Substitutions in a nanobody directed at an Asp23/Gls24 family protein

The target is an Asp23/Gls24 family envelope stress response protein from Chloroflexota: MSQALSGRITIAPQVLTTVVAQTALAMEGVRGLGARPSHITGARGRKAVAAGVEAVVADNTVTISLIVDVAPGVNMMALAAALQQEIAHNIEHILGMQVARVDVTIGDVVFP

The starting nanobody, numbered sequentially, is: EVQLVESGGGLVQAGGSLRLSCVASGITIENNVMAWYRQPPGNERDWVATIVQEHRNYADSVKGRFTVSRDNAKNTLYLQMNSLEPEDTATYYCWDLASRIWGQGTLVTVSS

The predicted pose of the binder on its target:
């Protein structure tokens, strides 16, 4: 298998955004992903935008941006840091890609 | 309650084949990011394979020999293991990203 030569779509962009989205939505305190555009600048590579997640992939390296809607009363900074860690961990361990950056924006507070 | 139950492990000679099953209950796995991991004796748990919808990704050590698949009607994830080597000896675990649930594991022993 020529994984090293897969400049073509061996890891489809929607796989990446799905992993990120499911990671975020499984976190306690996350109520949803914002649909508002997130704009990654300065990164070269193929872009994917789905389900509130933007990803740019270049040379097996990924930059992620997402907007999360949160429950009332959460510690937003702690949640954002936990999201960064979990997203990077899952991309690295499940997909075998390197993570350059995970940008988390807190969007709306969603009440029951 | 979410449960994942692995089965199909056992003793097999090198070069042989084995098919593992992971039956899910309490969730529908069709759209979930699901993975197989393995823990060799005395070592850390290593990623083996991931499935997201129709996309599959594999660790380099198993590419070309292992195949992950899923039967949505049976709510079951499979790992087909061919050309087994002694280094494949491990407890194999099924994992669901959305629920963060692991199965109990099924032991695979490959003898030379």
């Amino acid at each position: 298998m020529s994984q090293a030569l897969s400049g073509r779509i061996t890891i489809a962009p929607q796989v990446l955004t799905t992993v990120v989205a499911q990671t975020a939505l499984a976190m306690e305190g996350v109520r949803g992903l914002g649909a508002r555009p997130s704009h990654i600048t300065g990164a070269r590579g193929r872009k994917a935008v789905a389900a509130g997640v933007e990803a740019v992939v270049a040379d097996n390296t990924v930059t992620i941006s997402l907007i999360v809607d949160v429950a009332p009363g959460v510690n937003m900074m702690a949640l954002a840091a936990a999201l960064q860690q979990e997203i990077a961990h899952n991309i690295e361990h499940i997909l075998g890609m390197q993570v350059a950056r995970v940008d988390v924006t807190i969007g709306d507070v969603v009440f029951p | 309650e979410v449960q994942l139950v692995e089965s199909g492990g056992g003793l097999v000679q090198a070069g042989g084949s084995l098919r593992l099953s992971c039956v899910a209950s309490g969730i529908t796995i069709e759209n979930n990011v699901m993975a197989w991991y393995r823990q060799p004796p005395g070592n850390e748990r290593d990623w083996v394979a991931t499935i997201v919808q129709e996309h599959r990704n594999y660790a380099d050590s198993v590419k070309g020999r292992f195949t992950v698949s899923r039967d949505n009607a049976k709510n079951t994830l499979y790992l087909q293991m061919n050309s087994l080597e002694p280094e494949d000896t491990a407890t194999y675990y099924c994992w669901d990203l959305a629920s963060r649930i692991w199965g109990q594991g099924t032991l695979v022993t490959v003898s030379s």

All structures and binding changes are computed predictions, not laboratory measurements.

The first variant carries N57V in the binder's CDR2, where N57 hydrogen-bonds to the backbone of target L95. It is predicted to bind more tightly and becomes the parent sequence. V57 lies against target I11 and L95, suggesting that nonpolar contact here is worth more than the hydrogen bond.

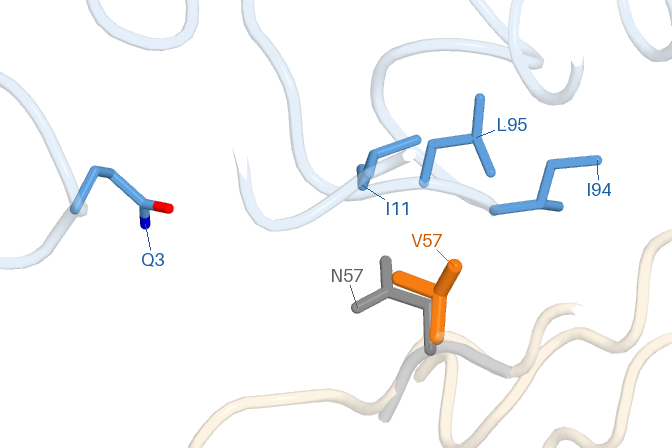
N57V is shown with target I11, I94 and L95, with the old side chain gray, the new one orange and target residues blue. Each close-up shows one of several predicted models, with close polar atoms joined by dashes; only those that persist from model to model count as bonds in the text.

V33F and Q53H come next. In CDR1, V33 contacts target V19 and Q22, with a backbone hydrogen bond to Q22; in CDR2, Q53 only grazes target Q14 and T18. The variant outperforms in silico, and both substitutions are kept. F33 retains the backbone bond and spans V19, N90 and I94, while H53 rests on V15 and hydrogen-bonds to T18 and the Q14 backbone. The pose shifts: binder N32 bonds to Q22, N31 stops doing so, and framework W47 leaves target H93 and I94. Either substitution could explain the gain.

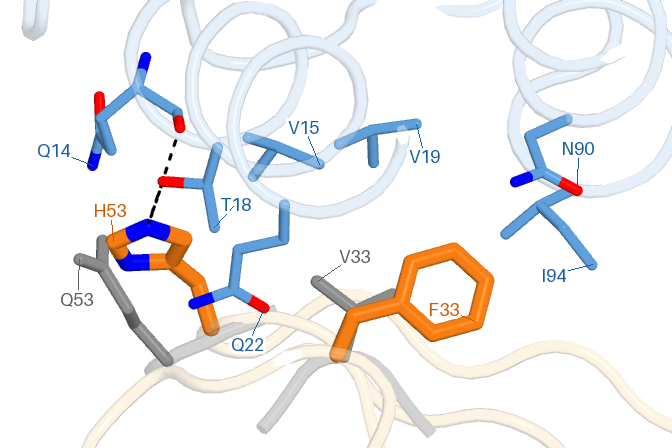
V33F and Q53H are shown with target Q14, V15, T18, V19, Q22, N90 and I94.

T50W enlarges a CDR2 residue that touches target I94. The variant is inferior by the score. W50 reaches target V15 and L95 and bonds to the I94 backbone, but the pose moves, and binder H53 loses its hold on V15 and the Q14 backbone. The bulky ring probably displaces its neighbors.

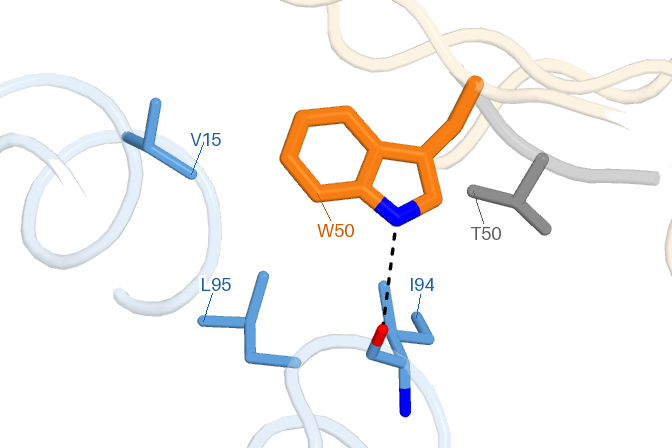
T50W is shown with target V15, I94 and L95.

A98L and R100K alter CDR3, where A98 contacts target Q22, and R100 lies against target A26 and bonds to its backbone. The pair is expected to enhance affinity and joins the parent sequence. L98 extends to target L25, while K100 reproduces the arginine's contacts. The added nonpolar contact is a plausible cause, although neither substitution is tested alone.

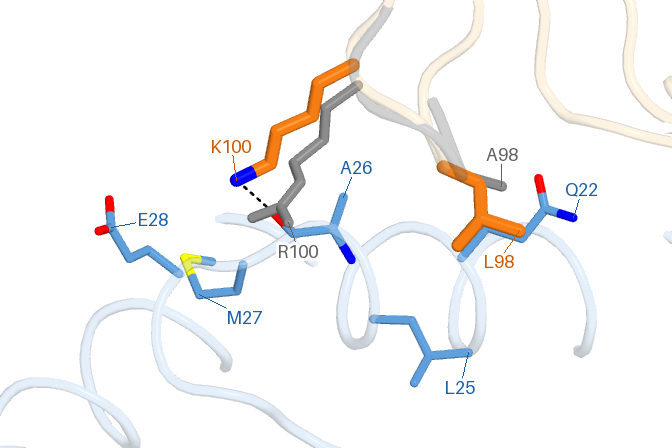
A98L and R100K are shown with target Q22, L25, A26, M27 and E28.

N32P and T50E replace the binder residues that hydrogen-bond to target Q22 and touch I94, respectively. Predicted binding is far weaker, with no reliable placement of the nanobody. Proline cannot make the amide's bond, and glutamate brings charge to a nonpolar contact, so either could be responsible.

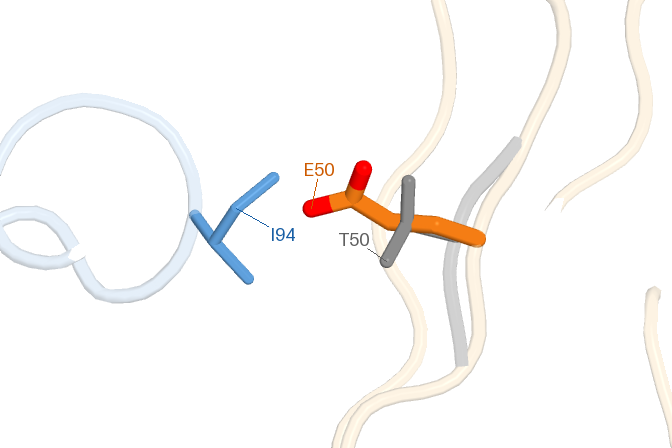
T50E is shown with target I94, with the variant laid onto the earlier design's pose.

L97N changes a CDR3 leucine that rests against target Q22 and A26. This variant underperforms badly in silico, and its binding mode is uncertain. A shorter, polar side chain probably cannot replace the leucine's close nonpolar fit.

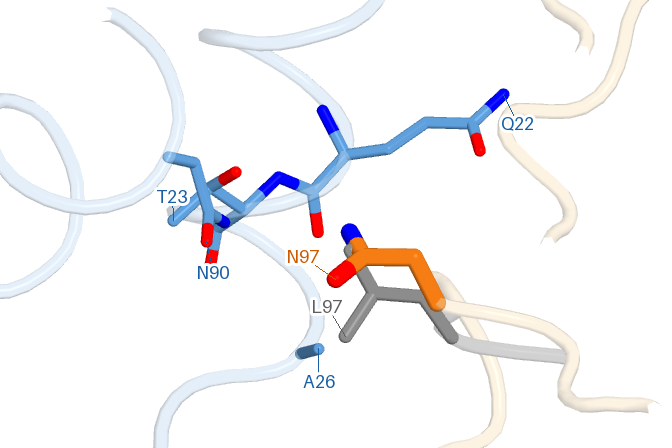
L97N is shown with target Q22, T23, A26 and N90.

L97F puts an aromatic ring at the same contact with target Q22 and A26. It is expected to reduce affinity sharply, and no dependable complex emerges. Hydrophobicity alone thus appears insufficient at this position.

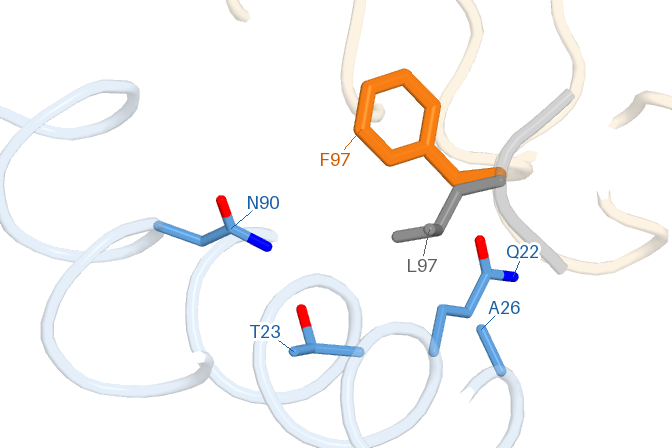
L97F is shown with target Q22, T23, A26 and N90, laid onto the earlier design's pose.

The next variant combines T50K, at the contact with target I94, and K100R, at the contact with target A26. It is predicted to bind more weakly. Both new residues keep those contacts, but binder F33 loses target V19 and binder V52 loses V15. A long, charged residue at position 50 may loosen the nearby packing, though its effect is not isolated.

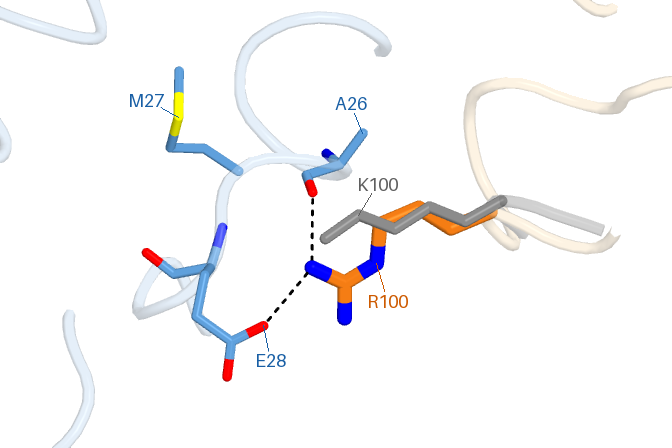
K100R is shown with target A26, M27 and E28.

F33L removes the binder ring that spans target V19, N90 and I94. The result is far inferior by the score, and the model cannot place the binder with confidence. Leucine may lack the shape needed to bridge these residues.

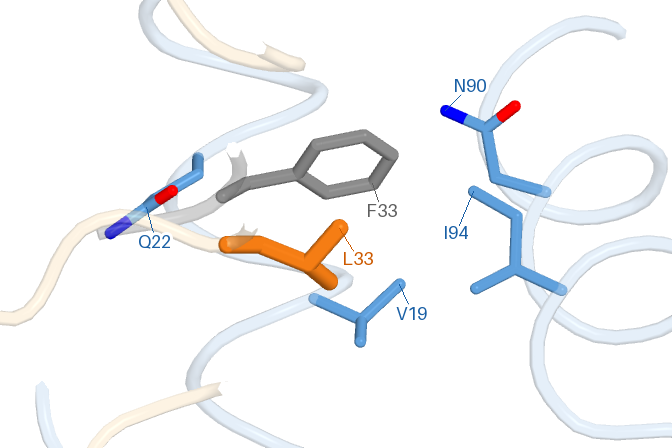
F33L is shown with target V19, Q22, N90 and I94.

N31K, at a CDR1 residue that only brushes target T18, is then paired with F33L at the V19, N90 and I94 contact. Much weaker binding is predicted, again without a settled pose. F33L does this alone, so the variant shows only that lysine fails to compensate.

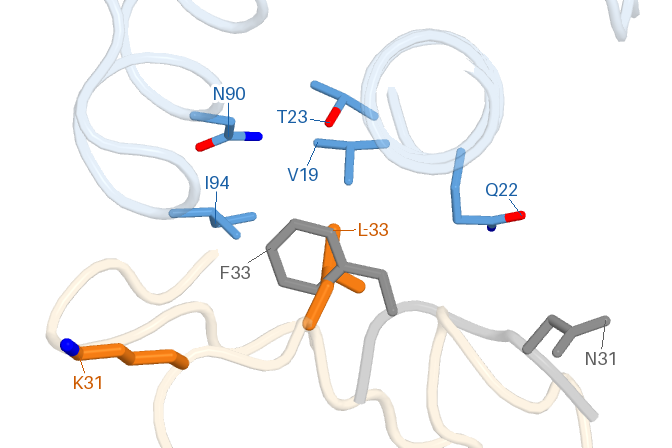
N31K and F33L are shown with target V19, Q22, T23, N90 and I94.

T50V and V57L modify two CDR2 residues that both contact target I94. Together they are expected to reduce affinity greatly. Both replacements only skim I94, and the pose shifts, bringing framework D46 and W47 onto target H93 and I94 while binder F33 loses N90. Even conservative changes seem able to upset this fit, although their shares are unknown.

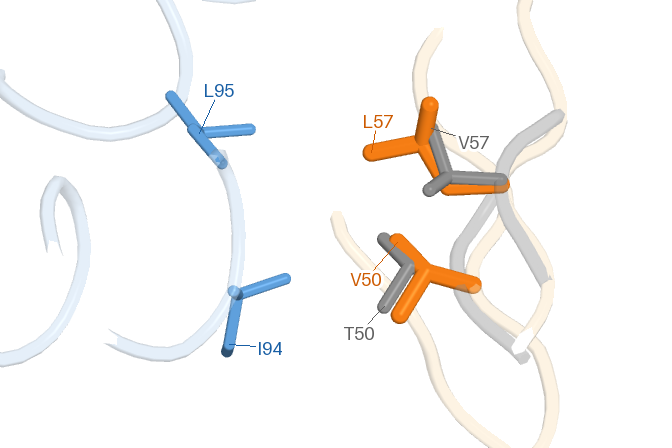
T50V and V57L are shown with target I94 and L95, with the old binder laid onto the new pose.

L97M places a flexible side chain where leucine meets target Q22 and A26. It underperforms by a wide margin in silico. M97 makes only glancing contact with target Q22, T23, A26 and N90, suggesting that an unbranched chain fills the space poorly.

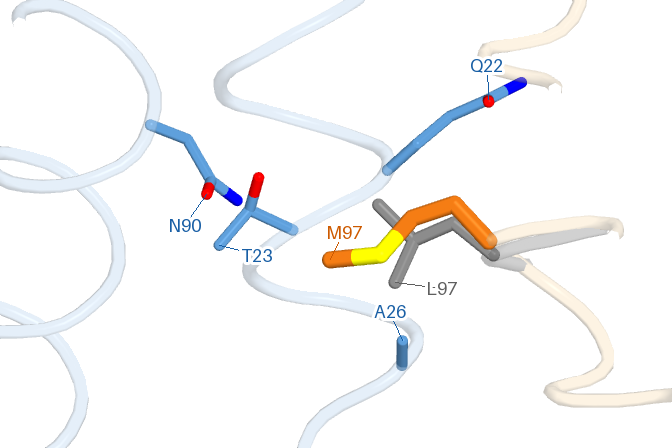
L97M is shown with target Q22, T23, A26 and N90.

F33V restores the starting residue in place of the ring on target V19, N90 and I94, and K100Q replaces the lysine bonded to the target A26 backbone. The variant is inferior by the score. V33 contacts T18, V19 and Q22, and Q100 touches A26 without the bond. Binder N31 regains its bond to Q22, while N32 loses its own and H53 loses the Q14 backbone. Either substitution may contribute, and the contacts do not explain why this variant fares less poorly than F33L.

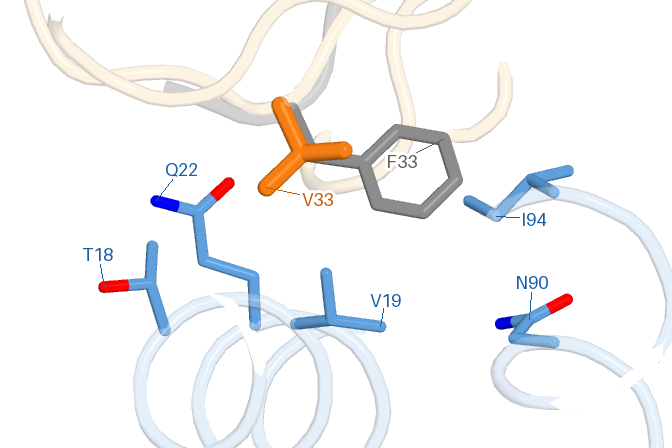
F33V is shown with target T18, V19, Q22, N90 and I94.

N32Y replaces the binder amide that hydrogen-bonds to target Q22. It is predicted to bind much more weakly and yields no trustworthy pose. This single substitution suggests that the asparagine's bond, its small size, or both are important.

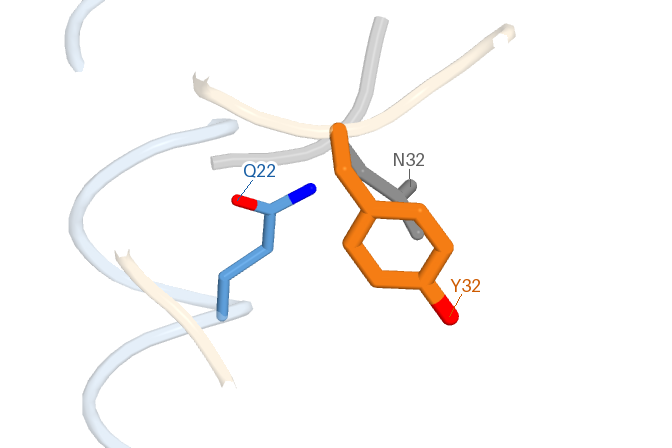
N32Y is shown with target Q22.

L97Y introduces a phenol at the contact with target Q22 and A26. The variant underperforms in silico, though less severely than L97F. Y97 only grazes target A26 and I94, and binder H55 loses target L95 and its bond to the I94 backbone. The ring appears to fit poorly; its advantage over phenylalanine is unexplained.

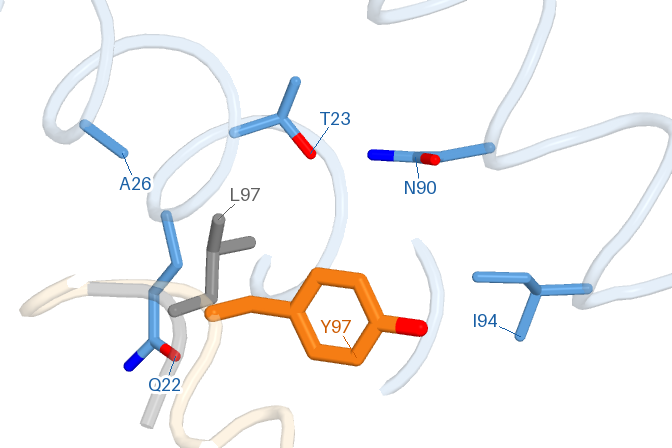
L97Y is shown with target Q22, T23, A26, N90 and I94.

F33L and L97I together change the binder's contacts with target V19, N90 and I94 and with Q22 and A26. A large loss of affinity is expected, and the pose is unresolved. Since F33L alone suffices for this, isoleucine at position 97 cannot be judged.

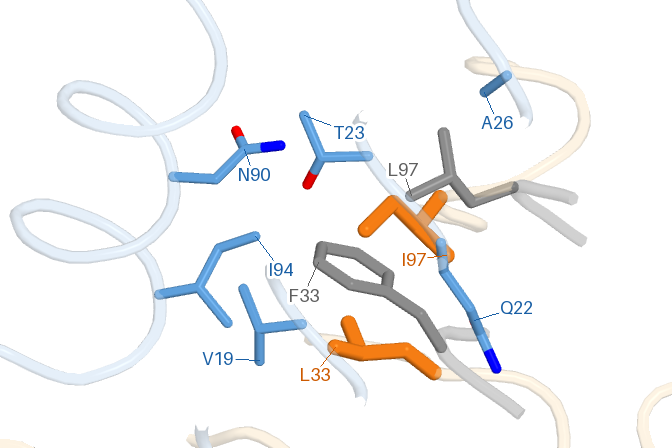
F33L and L97I are shown with target V19, Q22, T23, A26, N90 and I94.

The best design carries V33F, Q53H, N57V, A98L and R100K. It is far superior to the starting nanobody by the score and has a confidently predicted interface.

Its sequence is: EVQLVESGGGLVQAGGSLRLSCVASGITIENNFMAWYRQPPGNERDWVATIVHEHRVYADSVKGRFTVSRDNAKNTLYLQMNSLEPEDTATYYCWDLLSKIWGQGTLVTVSS

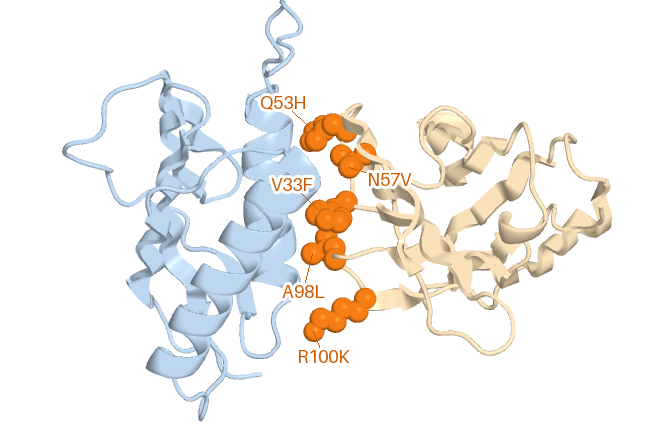
The final complex is shown with the target pale blue, the binder pale orange and the side chains that differ from the start as orange spheres.

Against this target, the predictions favor closely fitted nonpolar side chains on a mostly helical surface, supported by hydrogen bonds. Binder position 33 favors phenylalanine across target V19, N90 and I94, position 32 asparagine bonded to target Q22, and position 97 leucine against target Q22 and A26. In CDR2, compact T50 and V57 cover target I94, V52 covers V15, T18 and V19, H53 bonds to Q14 and T18, and H55 bonds to the I94 backbone. In CDR3, the favored combination is L98 reaching target L25 and K100 bonding to the A26 backbone.

The predictions disfavor leucine at binder position 33, tyrosine at 32, tryptophan at 50, and polar, aromatic or unbranched replacements at 97. Charge at 50, proline at 32 and the T50V and V57L pair also fare poorly, though that evidence comes only from combined substitutions.